# Antibody Fv edits at the interface with a DUF86 protein

Target, a DUF86 domain-containing protein from Campylobacterota: MYDKEIVIDLLHHMIDATEKILHRNRDICSIDDYLQDDNSLMLLDSICMQLIAIGEAVKKIDKETDKKLFKNYTTIPWREVAGMRDILSHHYFDLNAEVVYEVTTEHILNLQTVLKEILNDYP

Starting Fv, with heavy chain (HC) and light chain (LC) each numbered sequentially: VH: EVQLQQPGPVLVKPGASVRMSCKASGYTFTDHDMNWVKQSHGKSLEWIGIIDPDDGEAKYNQKFKGKATLTVDTSSSTAYMELNSLTSEDSAVYYCTRTQQLRPWYSTIAYWGQGTSVTVSS VL: DVVLTQTPLSLPVNIGDQASISCKSTKSLPYSKDNSYLDWYLQKPGQSPQLLIYLASKRLSGVPDRFSGSGSGTDFTLKISRVEAEDLGVYYCFQNGDDYTFGSGTKLEIK

The predicted pose of the binder on its target:
Amino acid sequence: MYDKEIVIDLLHHMIDATEKILHRNRDICSIDDYLQDDNSLMLLDSICMQLIAIGEAVKKIDKETDKKLFKNYTTIPWREVAGMRDILSHHYFDLNAEVVYEVTTEHILNLQTVLKEILNDYP
Amino acid sequence: EVQLQQPGPVLVKPGASVRMSCKASGYTFTDHDMNWVKQSHGKSLEWIGIIDPDDGEAKYNQKFKGKATLTVDTSSSTAYMELNSLTSEDSAVYYCTRTQQLRPWYSTIAYWGQGTSVTVSS
Amino acid sequence: DVVLTQTPLSLPVNIGDQASISCKSTKSLPYSKDNSYLDWYLQKPGQSPQLLIYLASKRLSGVPDRFSGSGSGTDFTLKISRVEAEDLGVYYCFQNGDDYTFGSGTKLEIK
């Protein structure tokens, strides 16, 4: 009913994005670490871009699968994951730093685990 | 501006059904879940259920299963709740409410209609 | 089945007083290390409820800083540092960590 190659590619892009986020965040110990200098702000921006890309990939997979794929993986709030662009569209770096810190420390590893499960279960 | 427009007071007879509307504007209707909440006179608020307007799938508080039915009409950006087999215990104000994502993994009820007062009397 | 118990049920105050409202949950509602699935609403006379505090302690944009929320585990508190006339109404705690449940309400009213 849907193009399996498109969905598999999107899942791989999402997993790759979570790997980039985990790597880029490896030395971050507090919200303030994102705000120390231009390099830290560039790091923050790069993580924001990966979170937005993940959210857009969720929307594309839902459209491609008629919302049938993610429905079976209820431990992830997929609607909220898809909403990352709207959350991150603030004008203040410190507000984005707080959001990014929360996602990276509390949620991103679980998301990656579930994405890998989906990919392994995919026929 | 987000707005949820609900009809004014209704008077209904015991045993009847009532269907009330919640017309949404100021946002993309299918992007946000819609909830319904009951407020009985002199009582606390009770959550009735939630509906995803994108696919029409609803989830109910167990207390209201079989009593309430939630539907949507995406072409008119309107959510509906039907209450069946009305009794005096169903006399209340009924609010439609919309979720808002406030944090990456957090949504809550943030926007409320003005409420529809339902009075069930002979 | 989460039950939220608010105390007091009625809180008479003078304008300018400090007010404190308690909400106790039958189970913990952790969102993160520091935050819980607990919100506070105000319903002014003749109005719909309005969100004030989310995640136990985070003020919604536009809510005055005289409102503060705190708590962890099962015990939560809403404080108003200096009550104004526009603060009068009924306050509800609300949890969305395990289904949705409202507290019984606390009426803040003039002495």

All structures and changes in binding were computed, and none was checked by experiment.

## HC CDR3 and the CDR1 loops

The first candidate, HC Q101L in CDR3, was predicted to be severely damaging relative to the starting design, which remained the incumbent. The glutamine had hydrogen-bonded to the backbone of target E80 and rested against E80 and I87. Leucine cannot make that side-chain bond, which may explain why no reliable pose emerged.

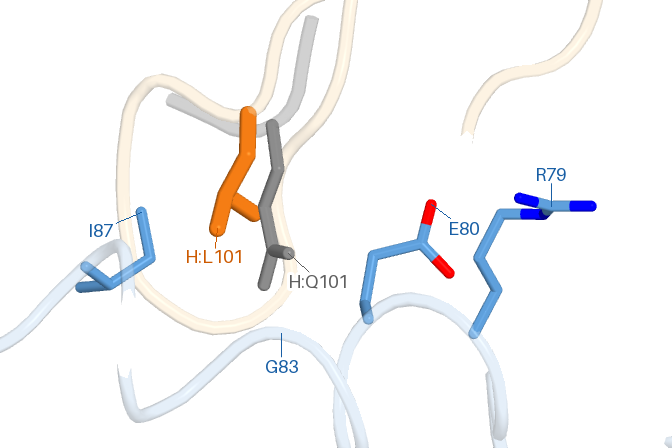
HC Q101L overlaid on the incumbent's pose, with the old side chain gray, the new one orange and target R79, E80, G83 and I87 blue. Throughout, dashed lines are the polar contacts of just the one model drawn; only those that persist from model to model count as bonds in the text.

With HC D31M/R103K and LC Y31R, the modelled interface deteriorated. HC R103 had formed salt bridges with target E98 and E102, whereas lysine reached only E102. HC M31 lost the backbone hydrogen bond to target R79, and LC R31 replaced neither the tyrosine's hydrogen bond nor its packing with target E102. HC P104 also parted from target M84, and LC S32 from target E106. No single edit could be blamed.

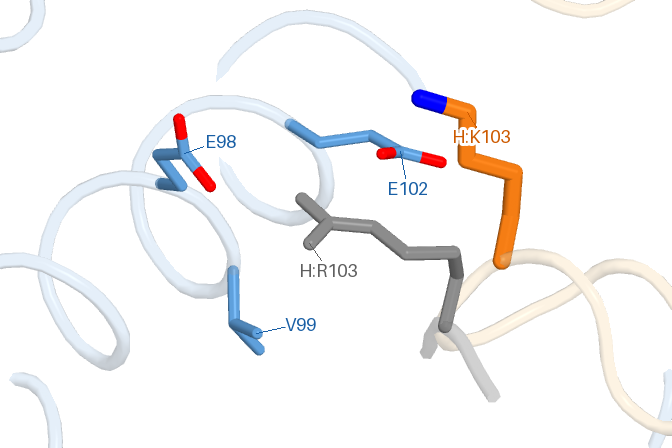
HC R103K beside target E98, V99 and E102.

HC D31S/S107D with LC S32Y was predicted to be highly damaging. In the incumbent, HC S107 hydrogen-bonded to target E80, LC S32 lay against target E106, and HC D31 made its backbone bond to target R79. Charge repulsion near E80 or crowding near E106 was plausible, but the candidate could not be placed with confidence.

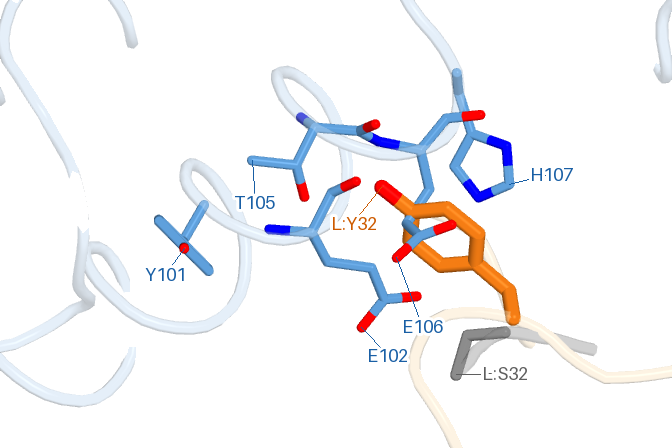
LC S32Y overlaid on the incumbent's pose, near target Y101, E102, T105, E106 and H107.

Under HC D31E/P104I/W105V, the modelled interface deteriorated sharply. HC P104 had nestled against target M84, V99 and V103, and HC W105 against target P77, V81, V103 and H107. The branched replacements may have fitted this largely nonpolar surface poorly, although there was no dependable pose and the edits were not separated.

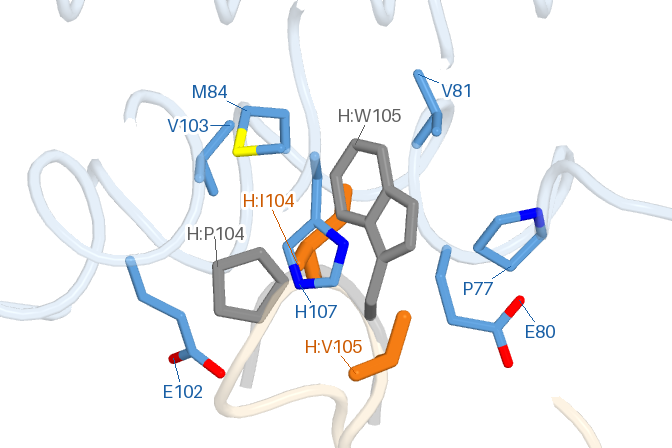
HC P104I/W105V among target P77, V81, M84, V103 and H107.

HC Q101E was predicted to be strongly damaging and yielded no trustworthy pose. Glutamate keeps the shape of glutamine but cannot donate a hydrogen bond to the backbone of target E80, and it brings negative charge to an acidic neighbour. Together with the leucine result, this suggested that the amide itself mattered.

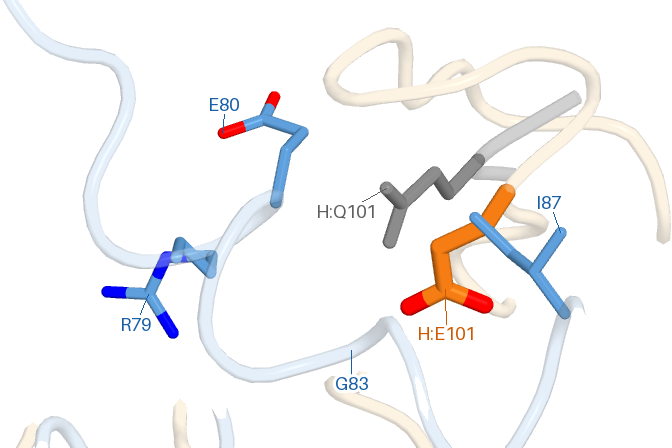
HC Q101E with target R79, E80, G83 and I87.

## HC contacts around target E98, R79 and E80

HC R103F was predicted to be advantageous and became the incumbent. The salt bridges to target E98 and E102 gave way to a ring lying across E98, V99 and E102. HC P104 gained contact with target I87, while LC S32 and LC N35 formed hydrogen bonds to target E102 as LC Y31 let go of it. HC D54 lost its packing against target K67 but kept the salt bridge. This acidic helix apparently offered enough nonpolar surface to suit an aromatic ring better than a positive charge.

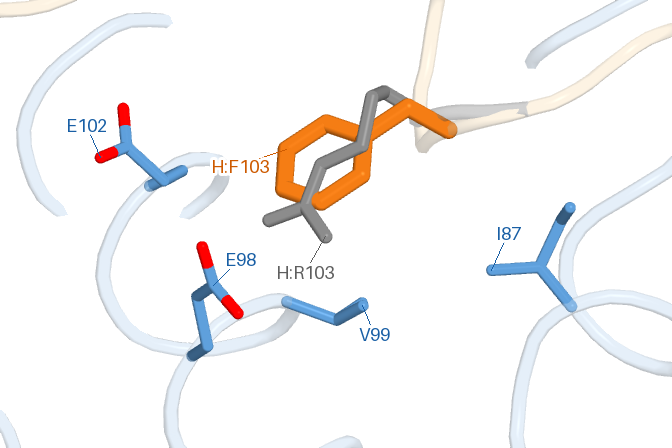
HC R103F with target I87, E98, V99 and E102.

Added to the new incumbent, HC D33E/D54N/L102I was predicted to be tolerated but was not carried forward. The salt bridges from HC D33 to target R79 and from HC D54 to target K67 disappeared, and HC I102 only grazed target I87, as leucine had. HC F103 left target V99, while LC Y31 returned to target E102. The contacts did not explain why the losses cost so little.

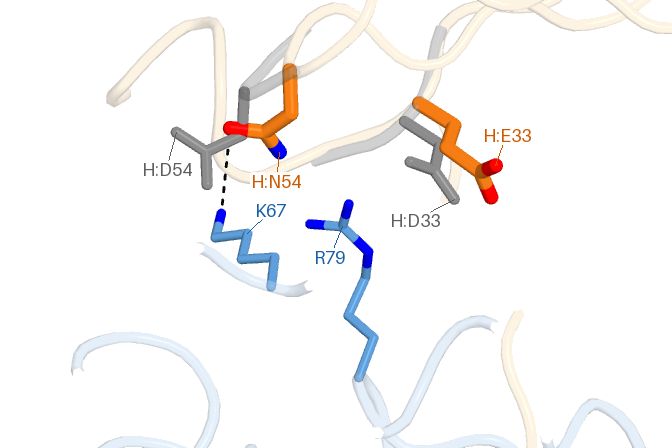
HC D33E/D54N near target K67 and R79.

The modelled interface deteriorated with HC S107G. Serine had packed against target E80 and hydrogen-bonded to it, whereas glycine scarcely reached it. HC F103 lost target V99, and HC W105 exchanged target P77 for I108. The hydroxyl probably helped hold CDR3 in position.

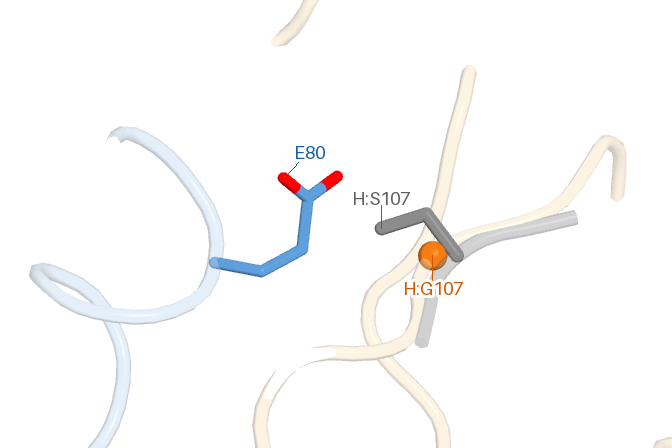
HC S107G beside target E80.

HC P104L/W105F with LC S32F was predicted to be severely damaging. The HC edits altered the residues covering the nonpolar patch around target V81, M84 and V103, while the LC edit removed a serine that bonded to target E102 and touched E106. No credible pose was found, and the share of each edit remained unknown.

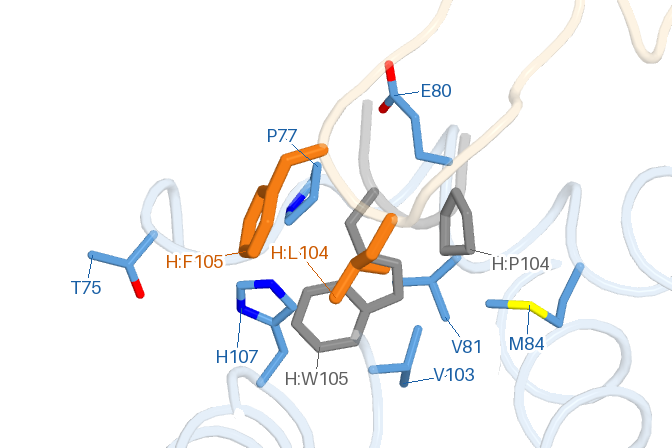
HC P104L/W105F among target P77, V81, M84, V103 and H107.

## The rim: HC CDR2 and the LC loops

HC D55Q left the modelled interface about as favorable as before, and the incumbent stayed. The aspartate in CDR2 had made no persistent target contact, while glutamine leaned on target K67. That peripheral contact seemed to add little.

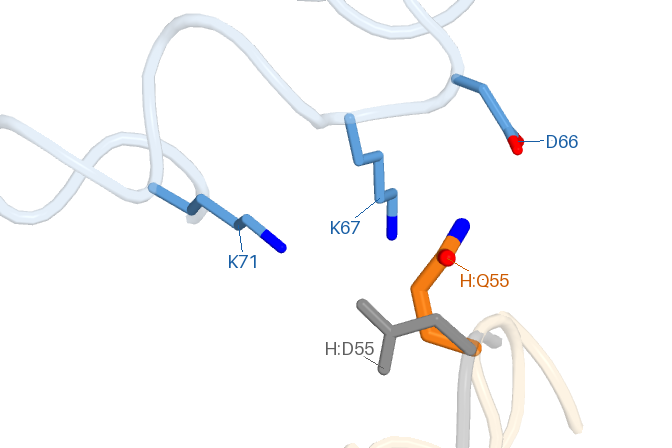
HC D55Q near target D66, K67 and K71.

With LC D34G/Y37R/G97L, the modelled interface improved, and all three edits joined HC R103F in the incumbent. None of the new residues, in CDR1 and CDR3, touched the target consistently. LC D34 had sat close to target E102, so glycine may have relieved repulsion between like charges, but no candidate isolated that edit. Elsewhere, HC P104 traded target I87 for E102, and HC D31 lost its backbone bond to target R79.

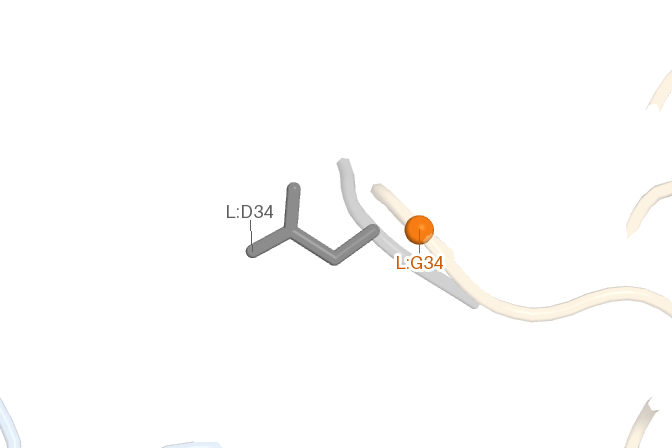
LC D34G, with no target residue close enough to be drawn.

## The HC CDR3 tip and its flanking CDR1 residues

On this incumbent, HC W105F alone was predicted to be damaging. Tryptophan had spanned target P77, V81, M84, V103, H107 and L111, of which phenylalanine retained P77, V81 and H107. HC P104 also lost target M84. The patch thus appeared to need the breadth of the indole, which a smaller aromatic ring could not supply.

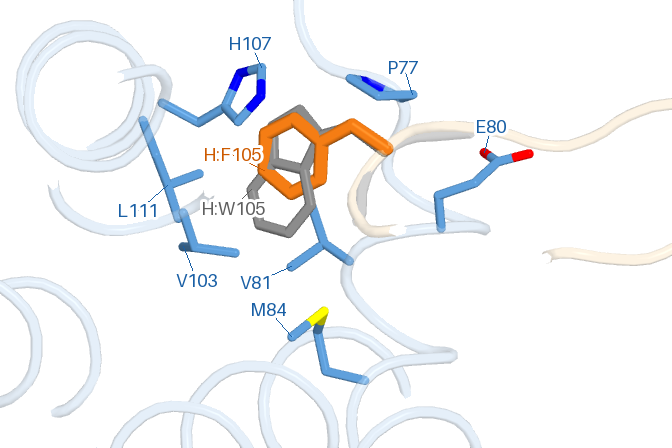
HC W105F with target P77, V81, M84, V103, H107 and L111.

HC D31E was predicted to be tolerated, without displacing the incumbent. Both acids merely brushed target R79, consistent with a side chain that contributed little to the interface.

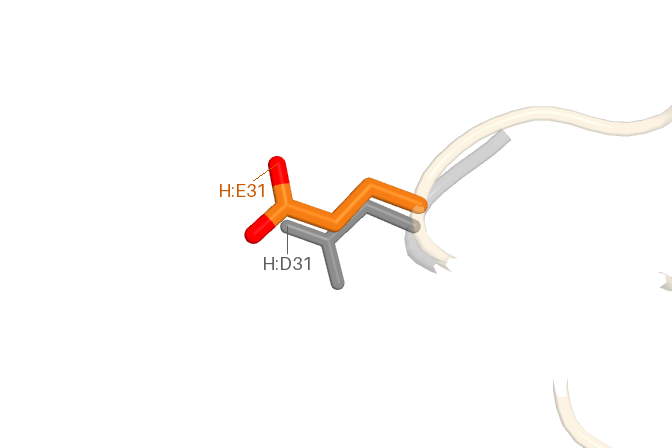
HC D31E, with no target residue within drawing distance.

HC P104R made the modelled interface deteriorate drastically. Proline had been seated against target M84, V99, E102 and V103, and the arginine candidate had no reliable pose. A long, charged side chain was probably hard to accommodate in this mostly hydrophobic spot.

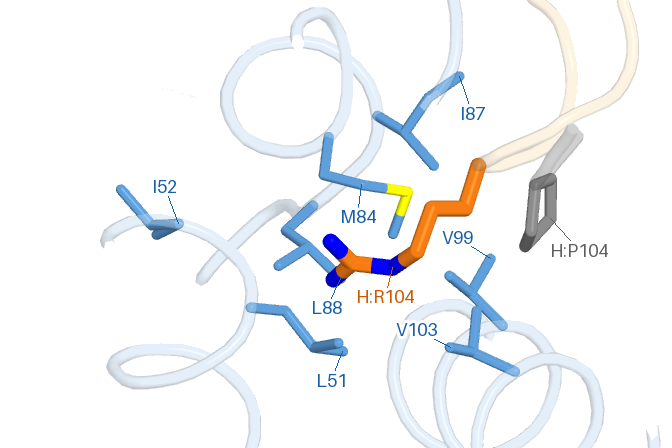
HC P104R overlaid on the incumbent's pose, among target L51, I52, M84, I87, L88, V99 and V103.

The combination of HC T30L/Q101R and LC Y31T was predicted to be highly damaging. HC R101 formed a salt bridge with target D86 and bonded to the backbone of target R79, but gave up the glutamine's contacts with target E80 and I87. LC T31 lost the tyrosine's packing against target E102 and H107 and its hydrogen bond to H107, and HC L30 lost a marginal contact with target R79. HC P104 and HC W105 both separated from target M84, the latter also from L111. The new salt bridge evidently did not offset these combined losses.

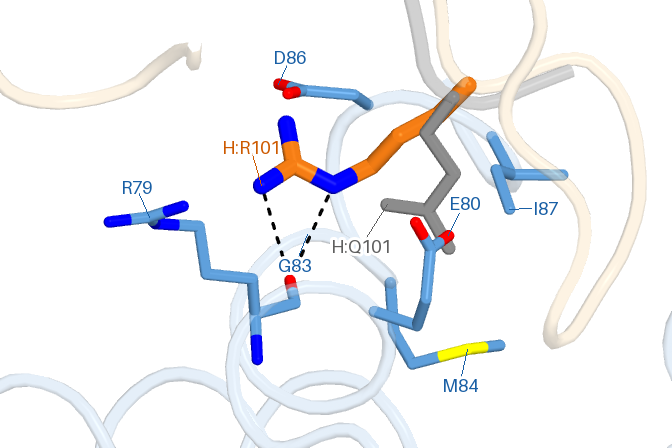
HC Q101R with target R79, E80, G83, M84, D86 and I87.

HC P104G was predicted to be advantageous and was retained. Glycine only skimmed target M84, V99, E102 and V103, where proline had packed. However, neighbouring HC W105 gained target E80 and I108, and HC D31 recovered its backbone bond to target R79. A small, flexible residue may have let the tryptophan settle more fully. This reading fitted the poor result with arginine and, less directly, the combinations containing isoleucine or leucine here.

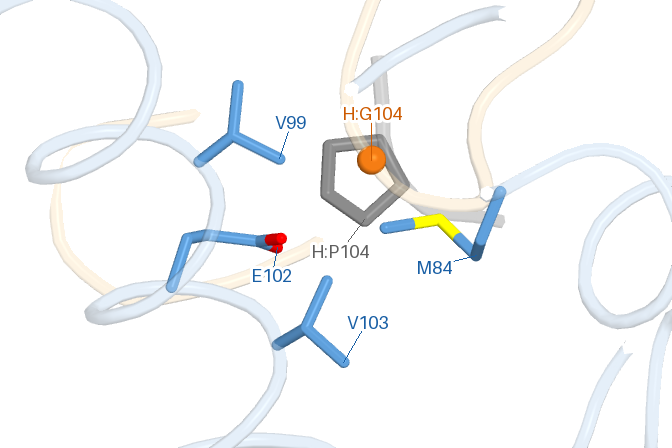
HC P104G with target M84, V99, E102 and V103.

## The whole interface

The best design carried HC R103F/P104G and LC D34G/Y37R/G97L, and its confidently modelled interface was greatly improved over the start.

Final sequence: VH: EVQLQQPGPVLVKPGASVRMSCKASGYTFTDHDMNWVKQSHGKSLEWIGIIDPDDGEAKYNQKFKGKATLTVDTSSSTAYMELNSLTSEDSAVYYCTRTQQLFGWYSTIAYWGQGTSVTVSS VL: DVVLTQTPLSLPVNIGDQASISCKSTKSLPYSKGNSRLDWYLQKPGQSPQLLIYLASKRLSGVPDRFSGSGSGTDFTLKISRVEAEDLGVYYCFQNLDDYTFGSGTKLEIK

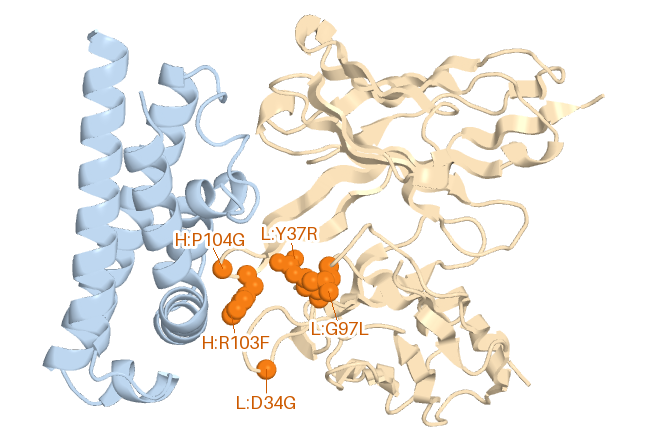
The final complex, with the target pale blue, the binder pale orange and side chains that differ from the start as orange spheres.

The predictions favored an interface carried by HC CDR3: glutamine at 101 to bond with the backbone of target E80, phenylalanine at 103 across target E98, V99 and E102, glycine at 104, tryptophan at 105 over the nonpolar patch around target V81, M84 and V103, and serine at 107 to bond with target E80. On one flank, HC D33, D52, D54 and E57 paired with the basic target residues K67, K71 and R79, although some of these salt bridges appeared dispensable. On the other, the ring of LC Y31 met target E102 and H107, the small, polar LC S32 bonded to target E102, and LC K58 paired with target E98.

The predictions disfavored replacing the amide at HC 101, adding bulk at HC 104, shrinking the ring at HC 105 and removing the hydroxyl at HC 107. More tentatively, because the evidence came from combined edits, they also favored keeping acidic LC side chains away from target E102.